# Nanobody substitutions against a Nitrosopumilus output domain-containing protein

The target was a Nitrosopumilus output domain-containing protein from Nitrososphaeria.

Target sequence: MQNQHATNHDEFVIRVSKLVREHLTRVLGNSTVMVIDSWLRQRGCRGIEDVCIDPEKVKLYLHMIFRDAAILLENEVARALEEEFLSYPEDNDHVKEVMLIVKKLRTHNR

Starting nanobody, numbered sequentially along the chain: EVQLVESGGGVVQPGGSLRLSCAASGSVSSIALMAWYRQAPGKQRELVALITPVGITASADSVKGRFTISRVNAKDTVYLQMNSLRPEDTALYYCYMVLIRRGGFVGYWGQGTLVTVSS

This is the structural model for those sequences.
């Protein structure tokens, strides 16, 4: 029975995406985040939800919009993800996945 | 179409203060982000501080506690209050704004204002 495993992953993606959207909205405002979503969808993304699937792609697009200022936004999101998942068991596969996302968000070009 | 004009730069002794300002002119649409950058001789341009339209701010660790970014009312003007200045703060300071345009975003740079911190 693999439905439970797939359902847990879908819930994970929804949860991370909601958290990222909430934090970006708190920092940038709803109007800006709505335009980011639309801008990403025009480029074949599902909007901010793609952070779980391809965080480097979302990071690339934030840098196209905000240049080096994107680093501060990415760090804020990384902090929020870490804090949300601190209460989960460390051997949880989703915690490991979040920490990989956090690591990728905190990596920046010179 | 949009021009950013910085002012407030100058020569100051260590420990002194300066206040930089940046005003946007022209057809200014909705602003997504306002920021100050700086570039010291021989170094890469670096982000100093940013402010969002909702008033959230962030700054580089090297200036945290000494520099404060702010804006006045809903004006298209941003300020950088620089206190406890050090020689390493010597740089050309640039204003940067990201505007929302139909179909996306456009970034604009000012020409820069020079800050020199020396005895």
């Amino acid at each position: 029975m693999q439905n439970q495993h797939a359902t847990n992953h879908d819930e994970f993606v929804i949860r991370v995406s909601k958290l990222v959207r909430e934090h970006l909205t708190r920092v940038l405002g709803n109007s800006t985040v709505m335009v980011i979503d639309s801008w990403l969808r025009q480029r074949g993304c599902r909007g901010i939800e793609d952070v779980c699937i391809d965080p480097e792609k979302v990071k690339l697009y934030l840098h196209m919009i905000f240049r080096d200022a994107a680093i501060l936004l990415e760090n804020e999101v990384a902090r929020a993800l870490e804090e949300e998942f601190l209460s989960y068991p460390e051997d949880n596969d989703h915690v490991k996945e979040v920490m990989l996302i956090v690591k990728k968000l905190r990596t920046h070009n010179r | 179409e949009v021009q950013l004009v910085e002012s407030g730069g100058g020569v100051v002794q260590p420990g002194g203060s300066l206040r930089l300002s940046c005003a946007a002119s022209g057809s200014v649409s909705s602003i997504a982000l306002m920021a100050w950058y700086r570039q010291a001789p021989g170094k890469q341009r670096e982000l100093v501080a940013l402010i969002t339209p909702v008033g959230i701010t962030a700054s580089a660790d090297s200036v945290k506690g000494r520099f404060t970014i702010s804006r006045v009312n809903a004006k298209d003007t941003v300020y950088l209050q620089m206190n406890s200045l050090r020689p390493e703060d010597t740089a050309l300071y640039y204003c940067y704004m990201v505007l929302i345009r139909r179909g996306g975003f456009v970034g604009y740079w000012g020409q820069g204002t020079l800050v020199t911190v020396s005895s």

All structures and binding outcomes here were predicted by computation, and none was measured.

## 1. I56F and G107D

The I56F/G107D mutant was a better predicted binder than the starting nanobody and became the baseline, the design to beat. In CDR2, F56 kept isoleucine's contact with target V27 and also reached E76. In CDR3, D107 formed a salt bridge with target R67, where glycine had made no lasting contact. Either gain could have contributed.

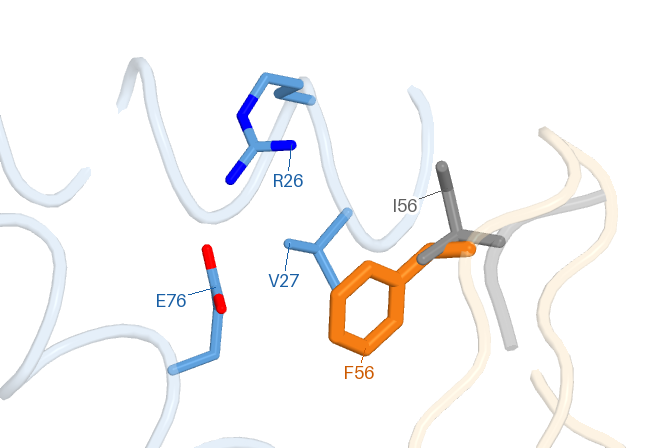
Binder I56F beside target R26, V27 and E76, with the old side chain gray, the new one orange and target residues blue. In every panel, a dashed line is a polar contact in that particular model; some don't hold up in repeat predictions, and the text doesn't count them.

## 2. T52I and Y96F

Combining T52I with Y96F was predicted to weaken binding sharply. Binder T52 had nestled against target V27 and L28 and hydrogen-bonded to the V27 backbone, while Y96 in CDR3 lay against target R67. Both substitutions removed a hydroxyl, but the mutant could not be placed reliably, so its contacts offered no explanation.

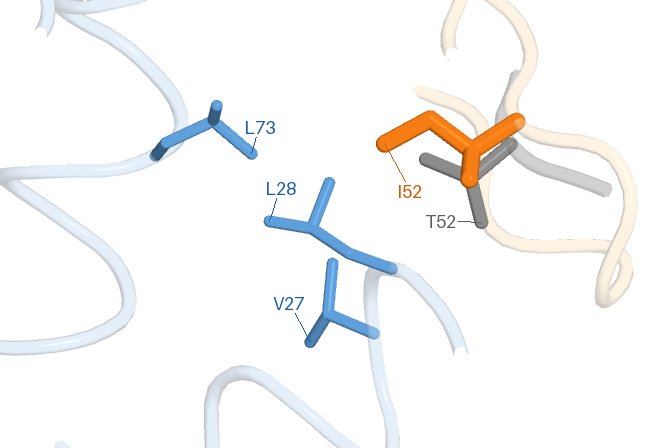
Binder T52I with target V27, L28 and L73.

## 3. F56Q and D107F

With F56Q and D107F, the nanobody was predicted to bind worse. Q56 retained target V27 but lost E76, and F107 traded the salt bridge for contact with target I65. New hydrogen bonds from binder Y37 and Y96 to the target backbone apparently did not compensate.

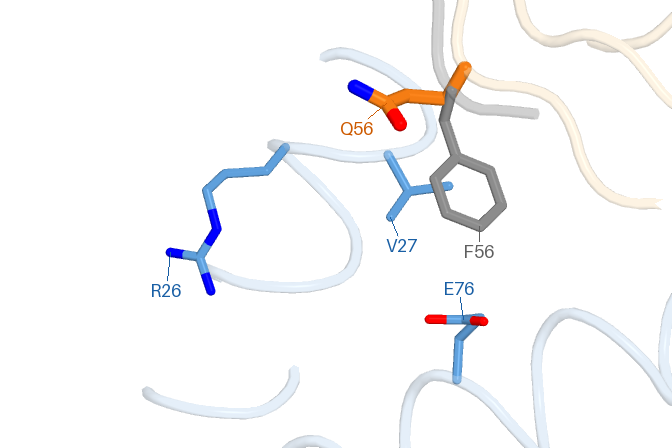
Binder F56Q near target R26, V27 and E76.

## 4. T52H and Y96E

T52H with Y96E gave a much poorer predicted binder. H52 hydrogen-bonded to the backbone of target L28 instead of V27, and nearby binder V54 lost contact with both. E96 only grazed target F66 and R67, so an acid near that arginine was no guarantee of a salt bridge.

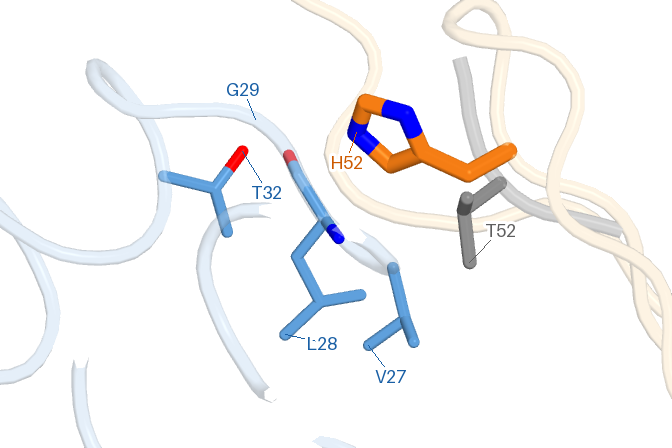
Binder T52H alongside target V27, L28, G29 and T32.

## 5. P53G and V98L

The P53G/V98L pair was predicted to strengthen binding, and both substitutions entered the baseline. In CDR2, proline had only brushed target L28, and glycine made no persistent contact. In CDR3, L98 lay against target F66 as valine had. Binder I100 gained target S31, while Y37 lost its hydrogen bond to the target A69 backbone. A freer loop or a snugger leucine might have helped, but the contacts did not settle it.

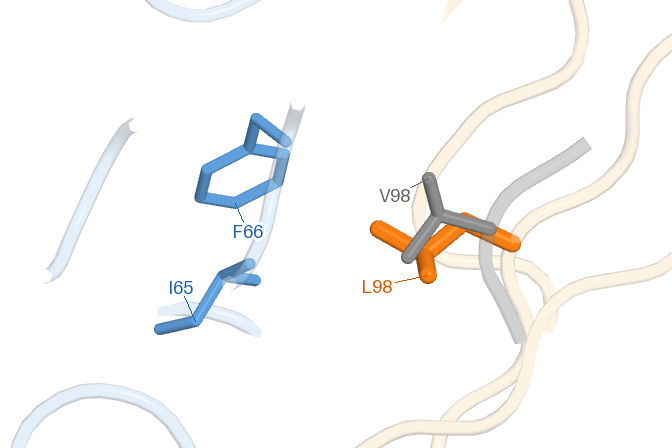
Binder V98L next to target I65 and F66.

## 6. V54F and Y96F

The mutant carrying V54F and Y96F was predicted to bind far worse and had no dependable docked structure. Binder V54 had sat against target L28 and G29, where a helix gives way to a loop, and a ring may have been too bulky there. Y96F had also been in mutant 2, however, making it an equally plausible cause.

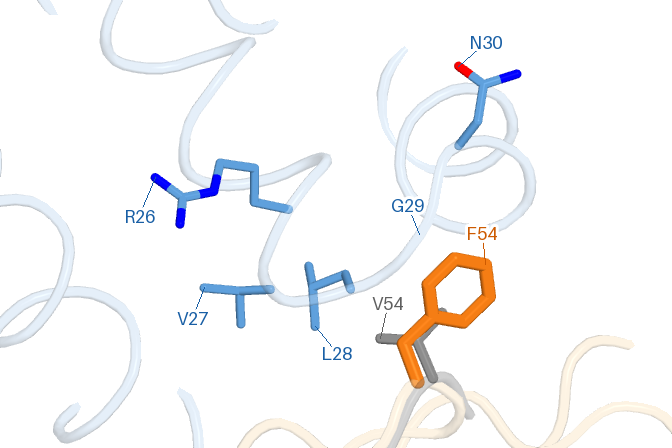
Binder V54F with the target stretch from R26 to N30.

## 7. V54H and F105G

V54H together with F105G greatly weakened predicted binding, again leaving the placement uncertain. In the baseline, F105 of CDR3 covered target T32, V35, I36 and I65. Glycine could not fill that largely hydrophobic patch, a likely cost, though its effect was inseparable from that of histidine at 54.

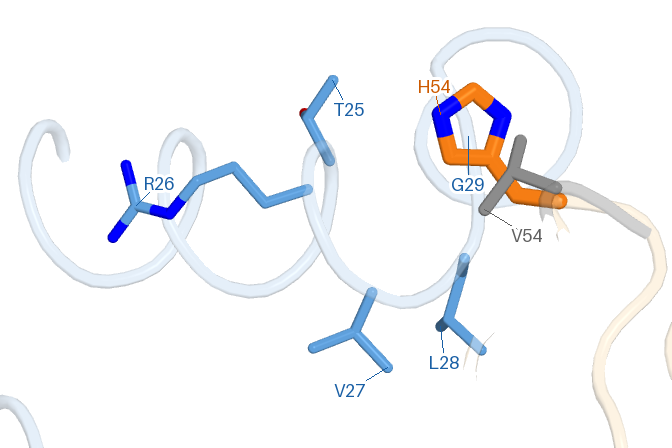
Binder V54H with the target stretch from T25 to G29.

## 8. V54W and R101M

A far poorer predicted binder resulted from V54W and R101M. W54 still met target L28 and G29, while M101 gave up arginine's marginal contact with target V35. Binder I100 also lost V35, and the binder G103 backbone lost a hydrogen bond to target Q42, suggesting that CDR3 had loosened.

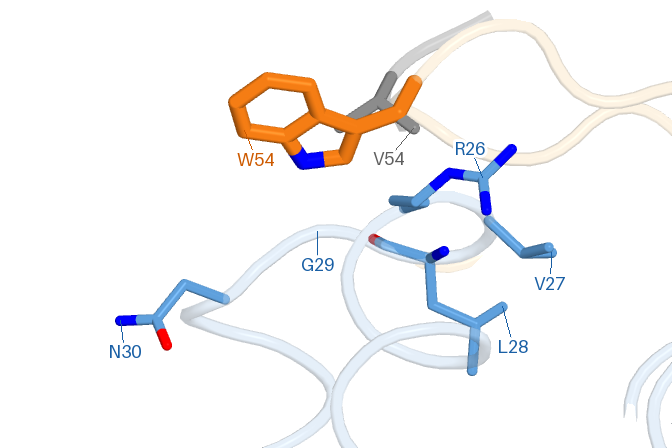
Binder V54W beside target R26 through N30.

## 9. L33I and D107W

L33I and D107W were predicted to weaken binding substantially. In CDR1, I33 preserved leucine's contact with target F66. W107 rested against target R67 but could not pair with its charge, and binder Y96 lost its hold on that arginine. The missing salt bridge was a plausible cause, although isoleucine's different branching may also have mattered.

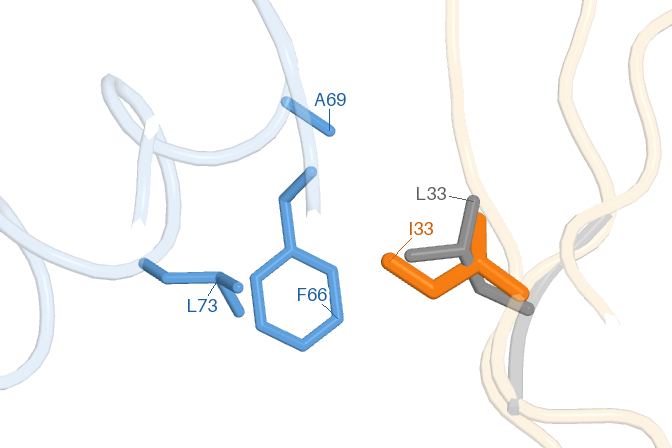
Binder L33I near target F66, A69 and L73.

## 10. I31L and A58L

The I31L/A58L mutant was predicted to bind better and became the new baseline. In CDR2, alanine had reached only target L72, whereas L58 extended along the helix to L73 and E76. In CDR1, L31 just skimmed target T32, where isoleucine had no stable contact. The broader coverage from L58 seemed the likelier contributor, though it was not tested alone.

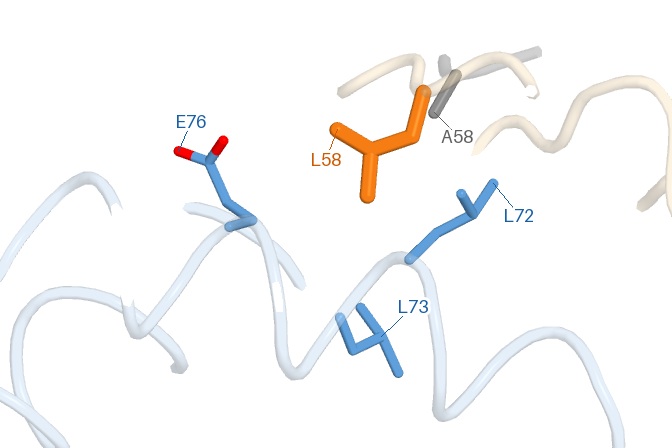
Binder A58L against target L72, L73 and E76.

## 11. Y96K and V106P

Introducing Y96K and V106P made a much poorer predicted binder, docked in a different way. Binder Y96 had by now been only lightly touching target R67, and K96 ended up grazing target L28. Neither residue at 106 engaged the target consistently. Charge repulsion from R67 or a CDR3 backbone constrained by proline could have prompted the move.

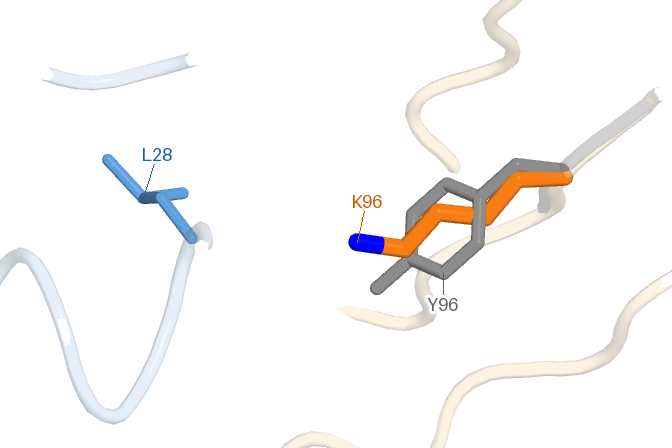
Binder Y96K near target L28, with the old binder superimposed on the new pose.

## 12. V28I and A32I

V28I and A32I, both in CDR1, left predicted binding essentially unchanged and were not retained. Binder position 28 stayed out of steady contact. I32 settled against target T32 and F66, where alanine had only brushed T32, and binder F105 gained target W39. The extra contact brought no evident benefit.

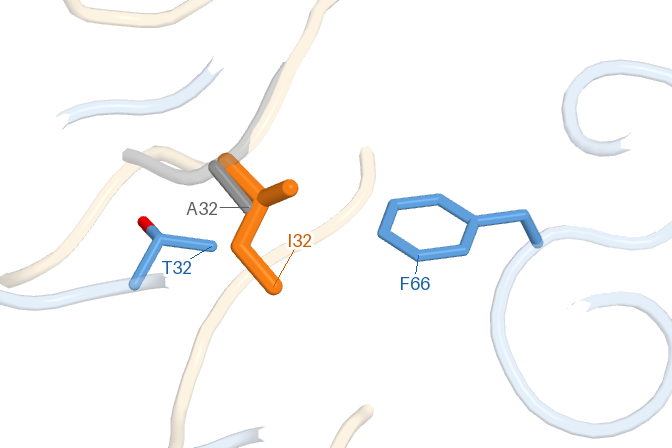
Binder A32I beside target T32 and F66.

## 13. L50F and S59G

With L50F and S59G in CDR2, the mutant was predicted to bind about as well as the baseline, which stayed in place. F50 added target L73 to leucine's contacts with A69 and L72, but binder L58 lost L73 and E76, so the changes may have cancelled. G59, like serine, only skirted target L72.

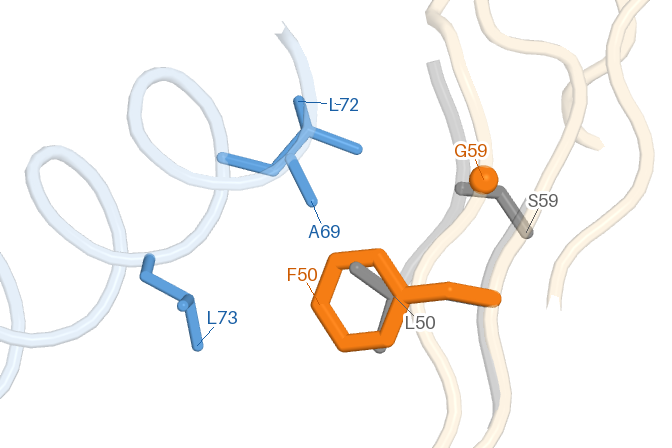
Binder L50F and S59G with target A69, L72 and L73.

## 14. L58V and G103M

L58V plus G103M was predicted to weaken binding. The shorter V58 kept target L72 and E76 but no longer reached L73. In CDR3, M103 pressed against target V35, which glycine had scarcely met. Lost helix coverage or reduced loop flexibility could have outweighed that gain.

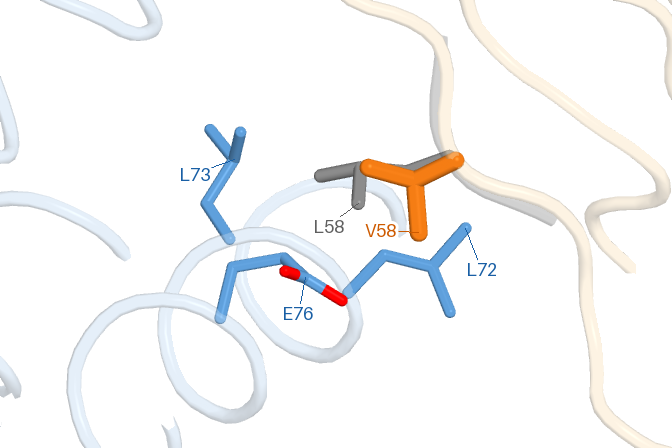
Binder L58V facing target L72, L73 and E76.

## 15. V54S and L58F

The V54S/L58F mutant was a poorer predicted binder. S54 exchanged valine's nonpolar contact with target L28 for hydrogen bonds to the R26 and V27 backbone. F58 kept target L72 and E76 and gained V27, but lost L73. Such exposed hydrogen bonds compete with water and may not have repaid the lost packing.

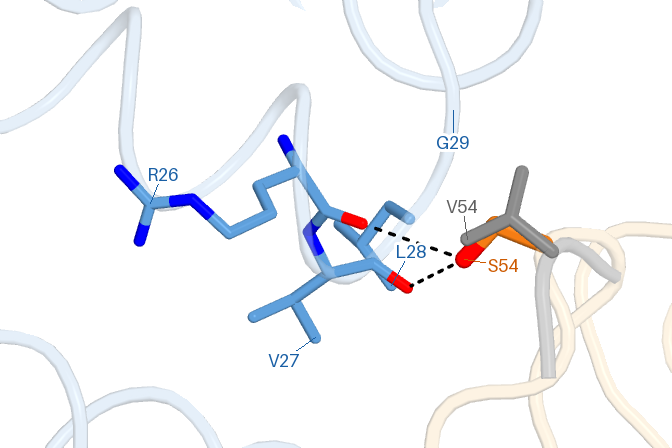
Binder V54S near target R26, V27, L28 and G29.

## 16. L98I and D107Q

With L98I and D107Q, the nanobody was predicted to bind much worse. I98 still contacted target F66, while neutral Q107 replaced the salt bridge to target R67 with a hydrogen bond to the I65 backbone. Every mutant that removed binder D107 had lost ground, pointing to its charge, although each carried another substitution.

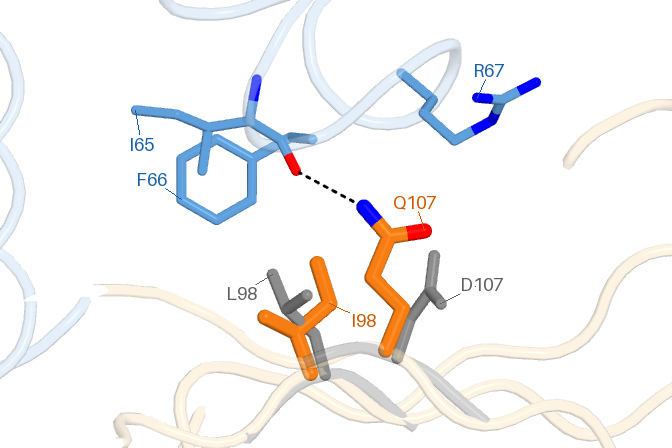
Binder L98I and D107Q with target I65, F66 and R67.

## 17. T52M and V54W

T52M and V54W were predicted to weaken binding severely. M52 kept its packing with target V27 and L28 but lost threonine's hydrogen bond. W54 spread over target V27 to G29 and made backbone hydrogen bonds, yet binder L47, L50 and F56 lost target D68, A69 and E76, respectively. The added bulk may have levered the nanobody off that helix.

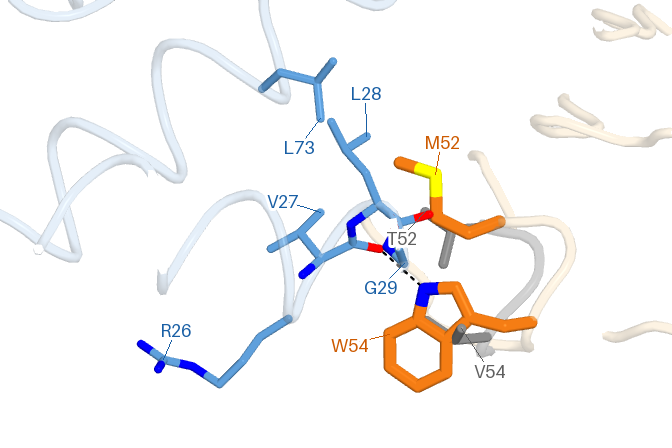
Binder V54W and T52M with target R26 through G29 and L73.

## The final design

The best design was mutant 10, carrying I31L, P53G, I56F, A58L, V98L and G107D. It was a far better predicted binder than the starting nanobody, with a confidently modelled interface.

Final sequence: EVQLVESGGGVVQPGGSLRLSCAASGSVSSLALMAWYRQAPGKQRELVALITGVGFTLSADSVKGRFTISRVNAKDTVYLQMNSLRPEDTALYYCYMLLIRRGGFVDYWGQGTLVTVSS

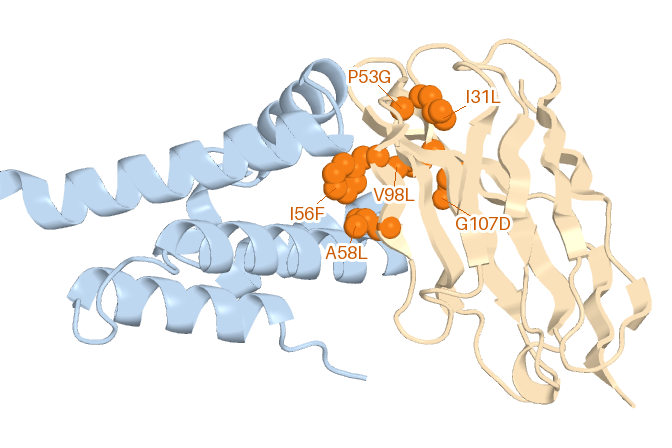
The final complex, with the target pale blue, the binder pale orange and side chains that differ from the start shown as orange spheres.

## What this target wants

The predictions favored a mostly hydrophobic interface with a few well-placed polar groups. Binder Y37, L47, L50, F56 and L58 covered the target helix from D68 to E76, where leucine at 58 reached L73 and valine and phenylalanine did not. Binder L33 and L98 met target F66, while I100 and the aromatic F105 covered the patch around target T32 and V35.

The favored polar groups were an aspartate at binder 107, paired with target R67, and a threonine at 52, bonded to the target V27 backbone. Compact, nonpolar valine at binder 54 suited target L28.

The predictions argued against rings at binder 54, larger residues at 52, loss of the charge at 107, and replacement of Y96 or F105. Because substitutions always came in pairs, these preferences remained inferences, and added contacts did not reliably improve predicted binding.